# A nanobody against a mycobacterial hydrolase

How can a nanobody cover a surface where aromatic and aliphatic side chains lie among charges and exposed backbone? Burying nonpolar groups pays only if they fit, and burying a charge is costly without a partner. This is the problem posed by the target, an alpha/beta fold hydrolase from Mycobacterium, possibly just one domain of it.

Target sequence: MAEPGWIDVTGPAGDLKALTWGPPDGPLALCLHGFPDTPYGWRKLAARLADAGWRVVAPFMRGYAPSAIPSDGSYHVGALMDDALRVRAAAGGTDNDVVIGHDWGAIAATGLAAMPDSPFAKAVLMSVPPSAAFRRRGGSAAERGRMAAHLAR

Starting nanobody: QVQLQESGGGVVGPGGSLRLACAFSGRTSSISDAAWFRQTPGEERDFVAAIQLSDGSASYGDFVEGRFTITRDNAKNTVNLQMNFLKPEDTADYYCAARSILSAESFPIYWGQGTQVTVSS

Folding the sequences together gives this model.
Amino acid sequence: MAEPGWIDVTGPAGDLKALTWGPPDGPLALCLHGFPDTPYGWRKLAARLADAGWRVVAPFMRGYAPSAIPSDGSYHVGALMDDALRVRAAAGGTDNDVVIGHDWGAIAATGLAAMPDSPFAKAVLMSVPPSAAFRRRGGSAAERGRMAAHLAR
Amino acid sequence: QVQLQESGGGVVGPGGSLRLACAFSGRTSSISDAAWFRQTPGEERDFVAAIQLSDGSASYGDFVEGRFTITRDNAKNTVNLQMNFLKPEDTADYYCAARSILSAESFPIYWGQGTQVTVSS
Repeated sequence: MAEPGWIDVTGPAGDLKALTWGPPDGPLALCLHGFPDTPYGWRKLAARLADAGWRVVAPFMRGYAPSAIPSDGSYHVGALMDDALRVRAAAGGTDNDVVIGHDWGAIAATGLAAMPDSPFAKAVLMSVPPSAAFRRRGGSAAERGRMAAHLAR
Repeated sequence: QVQLQESGGGVVGPGGSLRLACAFSGRTSSISDAAWFRQTPGEERDFVAAIQLSDGSASYGDFVEGRFTITRDNAKNTVNLQMNFLKPEDTADYYCAARSILSAESFPIYWGQGTQVTVSS
């Protein structure tokens, strides 16, 4: 039953689609996937964050249908960061948002955290892909549990 | 620039097999890894399989569960997907994708146009 919601985000290089989980008025956690992944790779982490009261938003990164192939052809980190800021704005983000990234999503998340006047209060960089984390015994489950508890407050 | 062309799609009965191929052309030396995705009309593209071109290490989506095998042939600039024990739910357009690493800050993704696989009884 816990199917994700959807939001649409307009952008200058094309429109993006994003998955959502959790209470609509919860604090925002923005999850950025890498290659060759999709936002569905965040499903198990998103469930734990949603149980902890977070609104989780995970875009299909540019070039990953149903998000548009960028009309300007750019996959530069700056373009990925701009996409993330637009998704955050469309989701109703605040000054207390969290960004979580893996692979190229982690590179974008690092840049977002380093921005002057960044709207993200915390950034979490995952060294293990979300899909692989769900297949590992013990350690990956513990990492997800620690992350959800950390982000709760 | 990199261009990708899929081939090998078609119609097969349940339990049958197909072999998809993805041929790369253009600036293929920058390609670091490749993947197959699939999509039914009106739905999102689902991850099927991926392979690192440097060492051939592969990964698969959960629904694959041993039925498909991704392989690469770097000399021929191709990546292949052997699909066995096909089921009606495997019916989809199958897309090849490749990631290039141009610099620490630029990682373009290239997509093929897709090849249709239909599994019908």

All structures and binding outcomes here come from computation, and none from experiment. Numbering is sequential along each chain and follows no antibody scheme. Substitutions always refer to the binder, and each design is built on and compared with the best so far, called the current lead.

## Around the target's Phe35

Does D33W + A98H + I109W rate as positive, negative or null for affinity?

Result: Strongly negative, by prediction. In the starting binder, Asp33 of CDR1 lies against target Phe35, Ala98 of CDR3 grazes it, and Ile109 packs on target Phe35, Tyr64 and Tyr75. The variant has no reliable pose. Three larger side chains may overcrowd one patch, though none can be blamed individually.

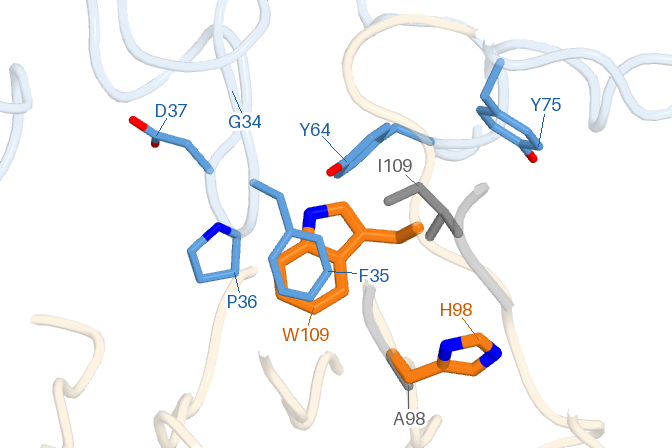
I109W and A98H near target Phe35, Tyr64 and Tyr75, overlaid on the earlier pose, with old side chains gray, new ones orange and target residues blue. In every panel, a dashed line is a polar contact in that particular model; the text follows the consensus of the predictions, so the two can differ.

Can you tell whether A35R affects binding?

Result: It seems to: predicted binding weakens greatly. Binder Ala35, in CDR1, rests on target Phe35 and Pro36, and with arginine the complex cannot be modelled confidently. A long, charged chain probably does not fit where a methyl group meets these nonpolar rings.

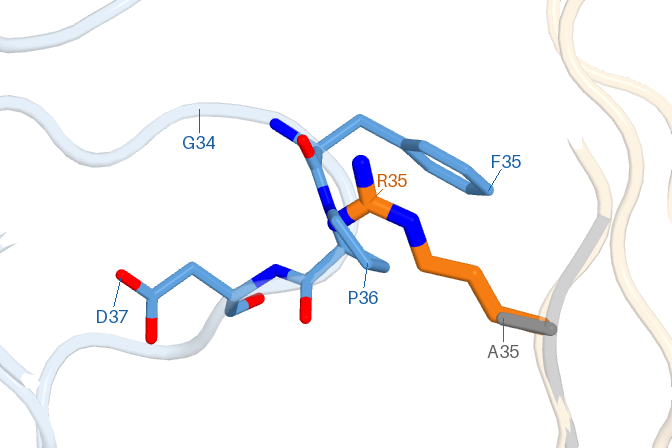
A35R overlaid on the earlier pose, beside target Phe35, Pro36 and Asp37.

## CDR3 along the target's Tyr75, His76 and Val77

Does P108L + I109M damage the interface?

Result: Yes, predicted binding suffers. Binder Pro108 only brushes target Tyr75, while Ile109 sits among the target's aromatic rings. The variant's placement is uncertain. Both replacements are nonpolar but more flexible, so a looser CDR3 is one possible cause.

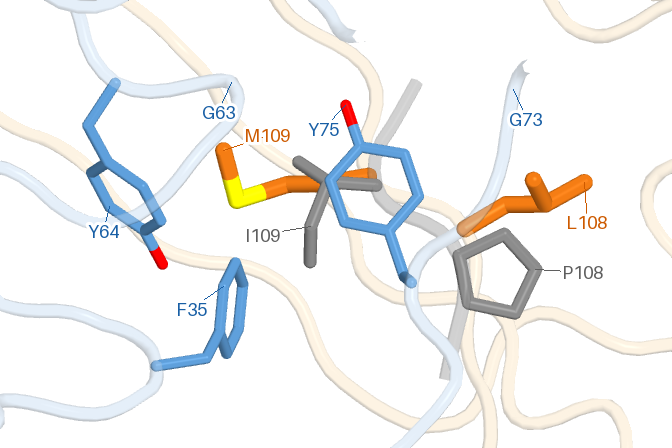
P108L + I109M, with target Phe35, Tyr64 and Tyr75.

Does D33Y + F107K make this a weaker binder?

Result: Yes, much weaker in the model. Binder Asp33 touches target Phe35, and binder Phe107, in CDR3, packs against target Val77, Trp104 and Ile107, all in helices. No dependable pose emerges. Lysine would bring a charge to that hydrophobic patch, although the tyrosine may also contribute.

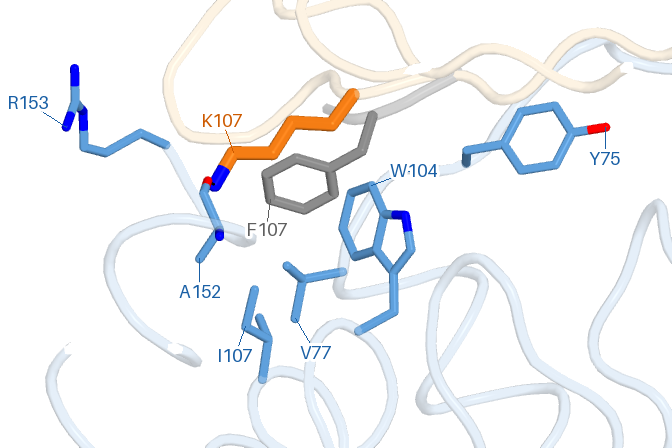
F107K, with target Val77, Trp104 and Ile107.

What is the binding outcome of E105L?

Result: A large predicted improvement, and this design becomes the current lead. Binder Glu105, in CDR3, packs on and hydrogen-bonds to target His76, while its backbone bonds to the backbone of target Val77. Leucine gives up the bond to His76 but keeps the packing and the backbone bond, and adds packing on Val77. Nonpolar contact here is apparently worth more than the bond from a carboxylate that is costly to strip of water.

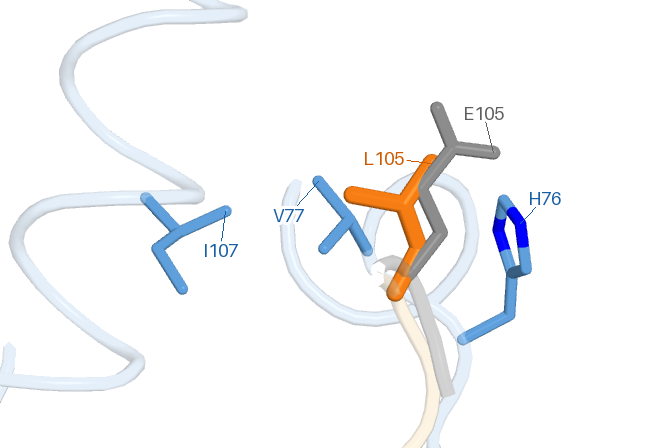
E105L beside target His76 and Val77.

Is P108R positive, negative or null for affinity?

Result: Negative, according to the prediction. In the current lead, binder Pro108 packs on target Tyr75, whereas arginine only skims target Gly73 and Tyr75. Binder Ser106 gains contact with target His76, and binder Phe107 with target Tyr75 and Leu80, without rescuing the design. In this setting, arginine seems to surrender the proline's packing without finding a firm partner.

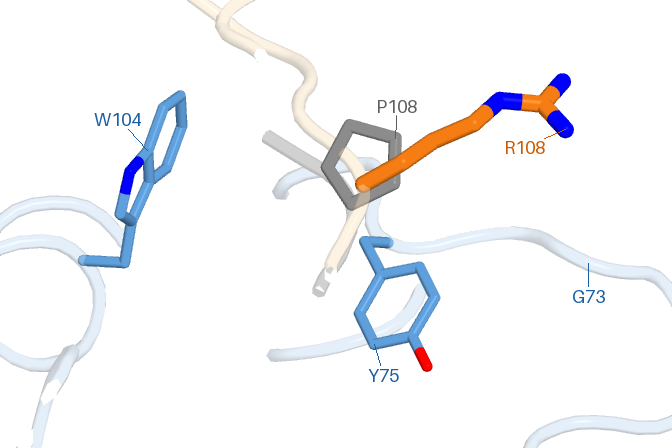
P108R near target Gly73 and Tyr75.

Can you tell whether A58T + I109L changes binding?

Result: It appears to: modelled binding improves, and both substitutions join the current lead. Binder position 58, in CDR2, has no persistent target contact before or after. Leu109 keeps the isoleucine's contacts with target Phe35, Gly63, Tyr64 and Tyr75 and also reaches Trp104, while binder Pro108 loses its packing on Tyr75. Leucine's branching may suit this aromatic cluster better, but its effect cannot be separated from the threonine's.

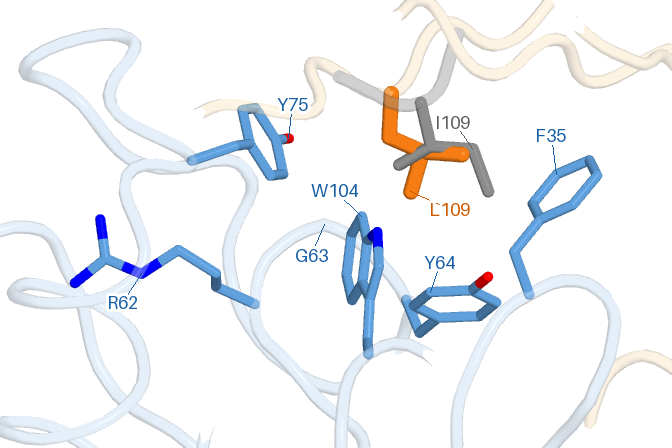
I109L among target Phe35, Gly63, Tyr64, Tyr75 and Trp104.

Would L105Y harm the interface?

Result: No, predicted binding holds about level, and the current lead keeps leucine. Like leucine, binder Tyr105 packs on target His76 and Val77 and makes the backbone bond to Val77. The position seems to accept either an aliphatic or an aromatic surface, with no reward for extra size.

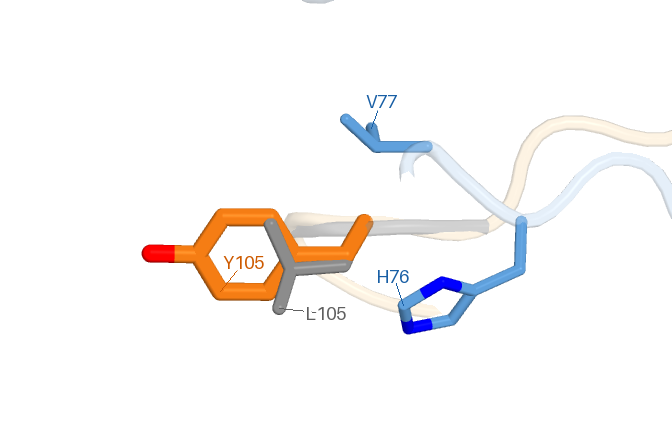
L105Y beside target His76 and Val77.

## The aromatic cluster and the target's Asp103

Does A97V + L109F weaken the binder?

Result: Yes, greatly, as predicted. Both CDR3 positions keep their partners: target Phe35 for Val97, and Phe35, Gly63, Tyr64, Tyr75 and Trp104 for Phe109. Elsewhere, binder Pro108 regains target Tyr75, but binder Ala35 loses target Phe35, and binder Arg99 and Phe107 lose target Trp104. The added bulk may prop the surfaces apart.

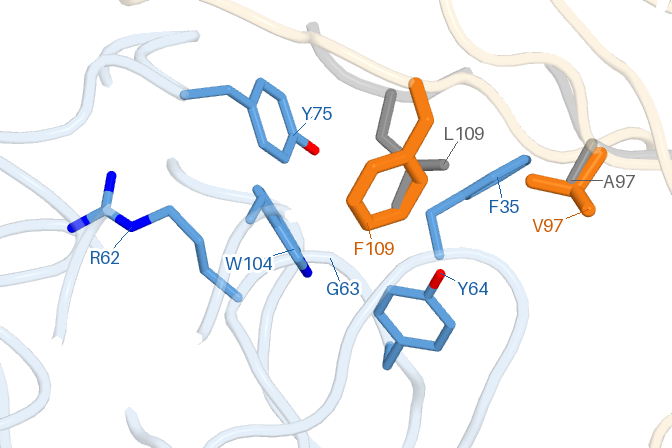
A97V + L109F, with target Phe35, Tyr64, Tyr75 and Trp104.

What happens to binding with D33L + L105M + S106Y?

Result: A large computed reduction. In the current lead, binder Asp33 meets target Phe35, Leu105 holds target His76 and Val77, and Ser106 also touches His76. The variant cannot be placed with confidence, so contacts do not identify the cause. Adding hydrophobic surface is evidently not enough in itself.

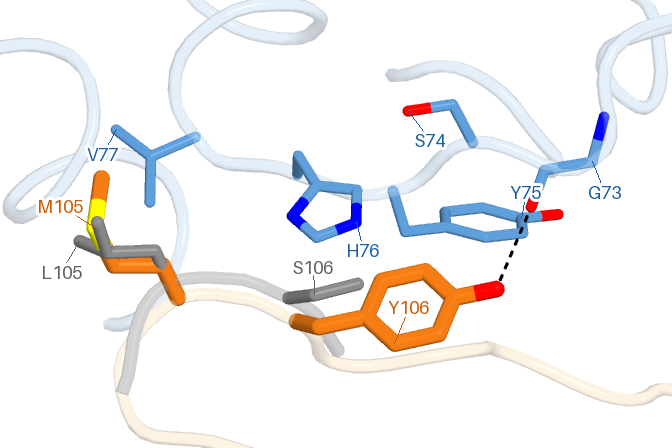
L105M and S106Y near target Tyr75, His76 and Val77.

Does D33A + F107H count as positive, negative or null for affinity?

Result: Predicted to be strongly negative. Binder Ala33 still packs on target Phe35, as aspartate does. Binder His107 keeps target Trp104 but loses the phenylalanine's packing on target Ile107 and its backbone bond to target Tyr75. Binder Asp62 also loses contact with target Arg135. The smaller, more polar ring is the likelier cause, though it is not tested alone.

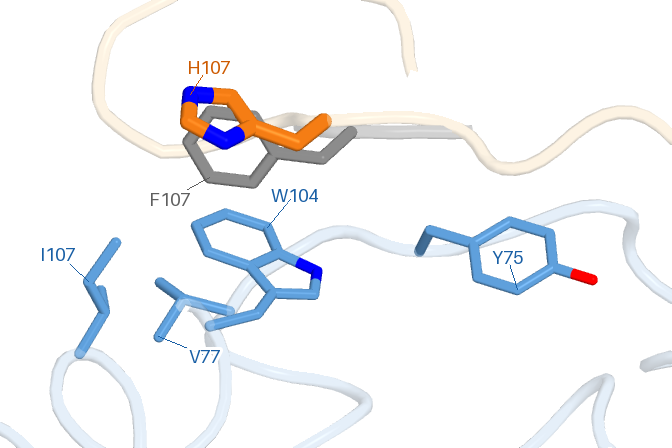
F107H, with target Tyr75, Trp104 and Ile107.

Can you tell whether R99Y + S106L + P108V affects binding?

Result: It seems to: modelled binding falls sharply. Binder Arg99, in CDR3, packs on target Phe35 and Trp104 and forms a salt bridge with target Asp103. Binder Ser106 touches target His76, and Pro108 grazes target Tyr75. The variant lacks a trustworthy pose. Tyrosine cannot supply the positive charge, which may explain part of the loss.

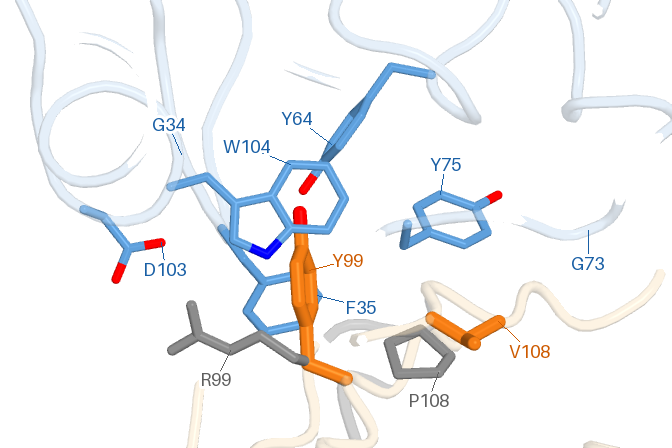
R99Y and P108V overlaid on the earlier pose, near target Phe35, Tyr75, Asp103 and Trp104.

Does R99P damage the interface?

Result: Yes, binding is expected to suffer badly. Binder Pro99 still touches target Phe35, but the salt bridge to target Asp103 and the packing on target Trp104 disappear. A new contact between binder Arg45 and target Ala65 does not compensate. This single substitution shows that position 99 matters, probably through its charge, although proline may also distort the loop.

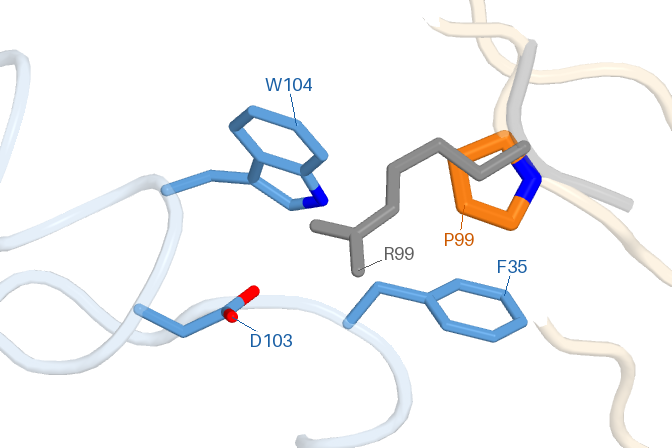
R99P, with target Phe35, Asp103 and Trp104.

## CDR1, CDR3 and the target's Gly73 loop

Does S30G + D33A + P108R make this a weaker binder?

Result: No, a stronger one by prediction, and all three substitutions enter the current lead. Binder position 30, in CDR1, stays without lasting target contact, and Ala33 keeps its packing on target Phe35. Where Pro108 only grazes target Tyr75, binder Arg108 hydrogen-bonds to the backbone of target Gly73.

The interface also shifts elsewhere. Binder Phe37 gains target Thr38, binder Asp62 forms a salt bridge with target Lys44, and binder Phe107 packs on target Tyr75 while leaving target Ile107. Binder Arg99 loses target Trp104. Removing a charge beside Phe35 may help, as may the new bonds. Since P108R alone is unfavorable in an earlier lead, its value may depend on the surrounding sequence.

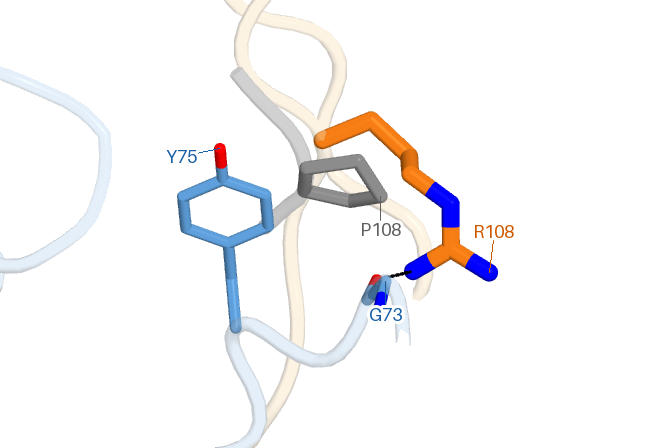
P108R beside target Gly73 and Tyr75.

What is the binding outcome of R99Y + R108M + L109F?

Result: A steep predicted decline, with no reliable pose. The replacements cannot reproduce binder Arg99's salt bridge to target Asp103 or binder Arg108's bond to target Gly73. Phenylalanine also adds bulk where binder Leu109 meets target Phe35, Gly63, Tyr64 and Tyr75. Any of these could contribute.

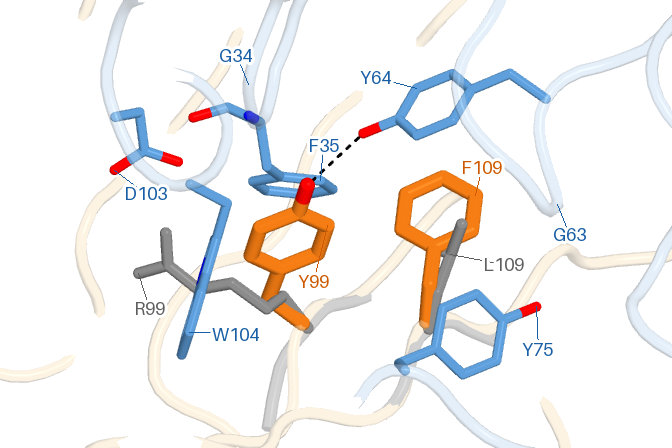
R99Y and L109F, with target Phe35, Tyr64, Tyr75 and Asp103.

Is L105E + F107L + L109I positive, negative or null for affinity?

Result: Strongly negative in the model, and the pose is uncertain. Binder positions 105 and 109 revert to their starting residues, undoing substitutions from two improved designs. Binder Phe107 also loses the ring that packs on target Tyr75, Leu80 and Trp104. The earlier gain from E105L makes glutamate a suspect, but the blame may be shared.

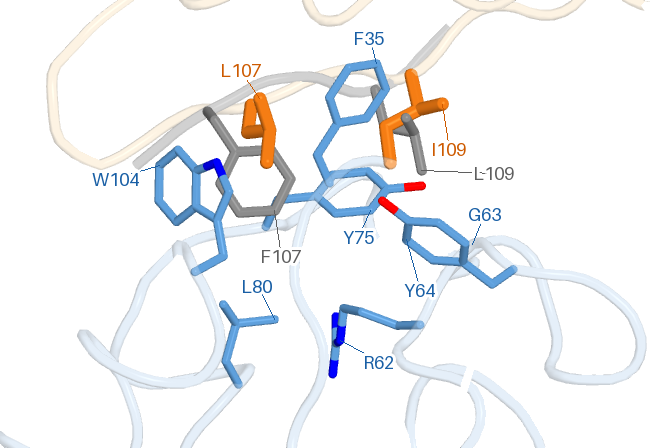
F107L and L109I, with target Phe35, Tyr75, Leu80 and Trp104.

## What the target wants

The best design carries S30G + D33A + A58T + E105L + P108R + I109L. Its modelled interface is confident, and it is predicted to bind far better than the starting nanobody.

Final nanobody: QVQLQESGGGVVGPGGSLRLACAFSGRTSGISAAAWFRQTPGEERDFVAAIQLSDGSTSYGDFVEGRFTITRDNAKNTVNLQMNFLKPEDTADYYCAARSILSALSFRLYWGQGTQVTVSS

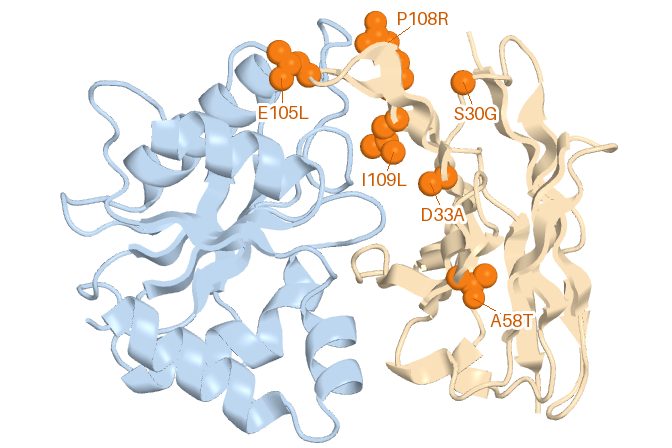
The final complex, with the target pale blue, the binder pale orange and side chains that differ from the start as orange spheres.

The predictions favor a closely fitted, largely nonpolar CDR3. The clearest evidence is at binder position 105, where leucine or tyrosine covers target His76 and Val77. The best design also keeps Phe107 against target Tyr75, Leu80 and Trp104, and has Leu109 among target Phe35, Tyr64 and Tyr75, although neither position is varied alone. Alanines at binder positions 33, 35 and 97 leave room for target Phe35.

Charges appear to be favored where they have partners. Binder Arg99 pairs with target Asp103, binder Asp62 with target Lys44 and Arg135, and binder Arg108 helps, if at all, when it reaches the backbone of target Gly73. The binder's framework supplies further contacts that no substitution tests: Phe37 and Phe47 on target Pro36, Glu44 bonded to target Tyr40, and Trp111 on target Gly63 and Tyr64.

The predictions argue against arginine at binder position 35, glutamate at 105 and the loss of Arg99. Less certainly, because those substitutions come in combinations, they disfavor polar side chains at 107, aromatic rings at 109 and added bulk around the target's Phe35.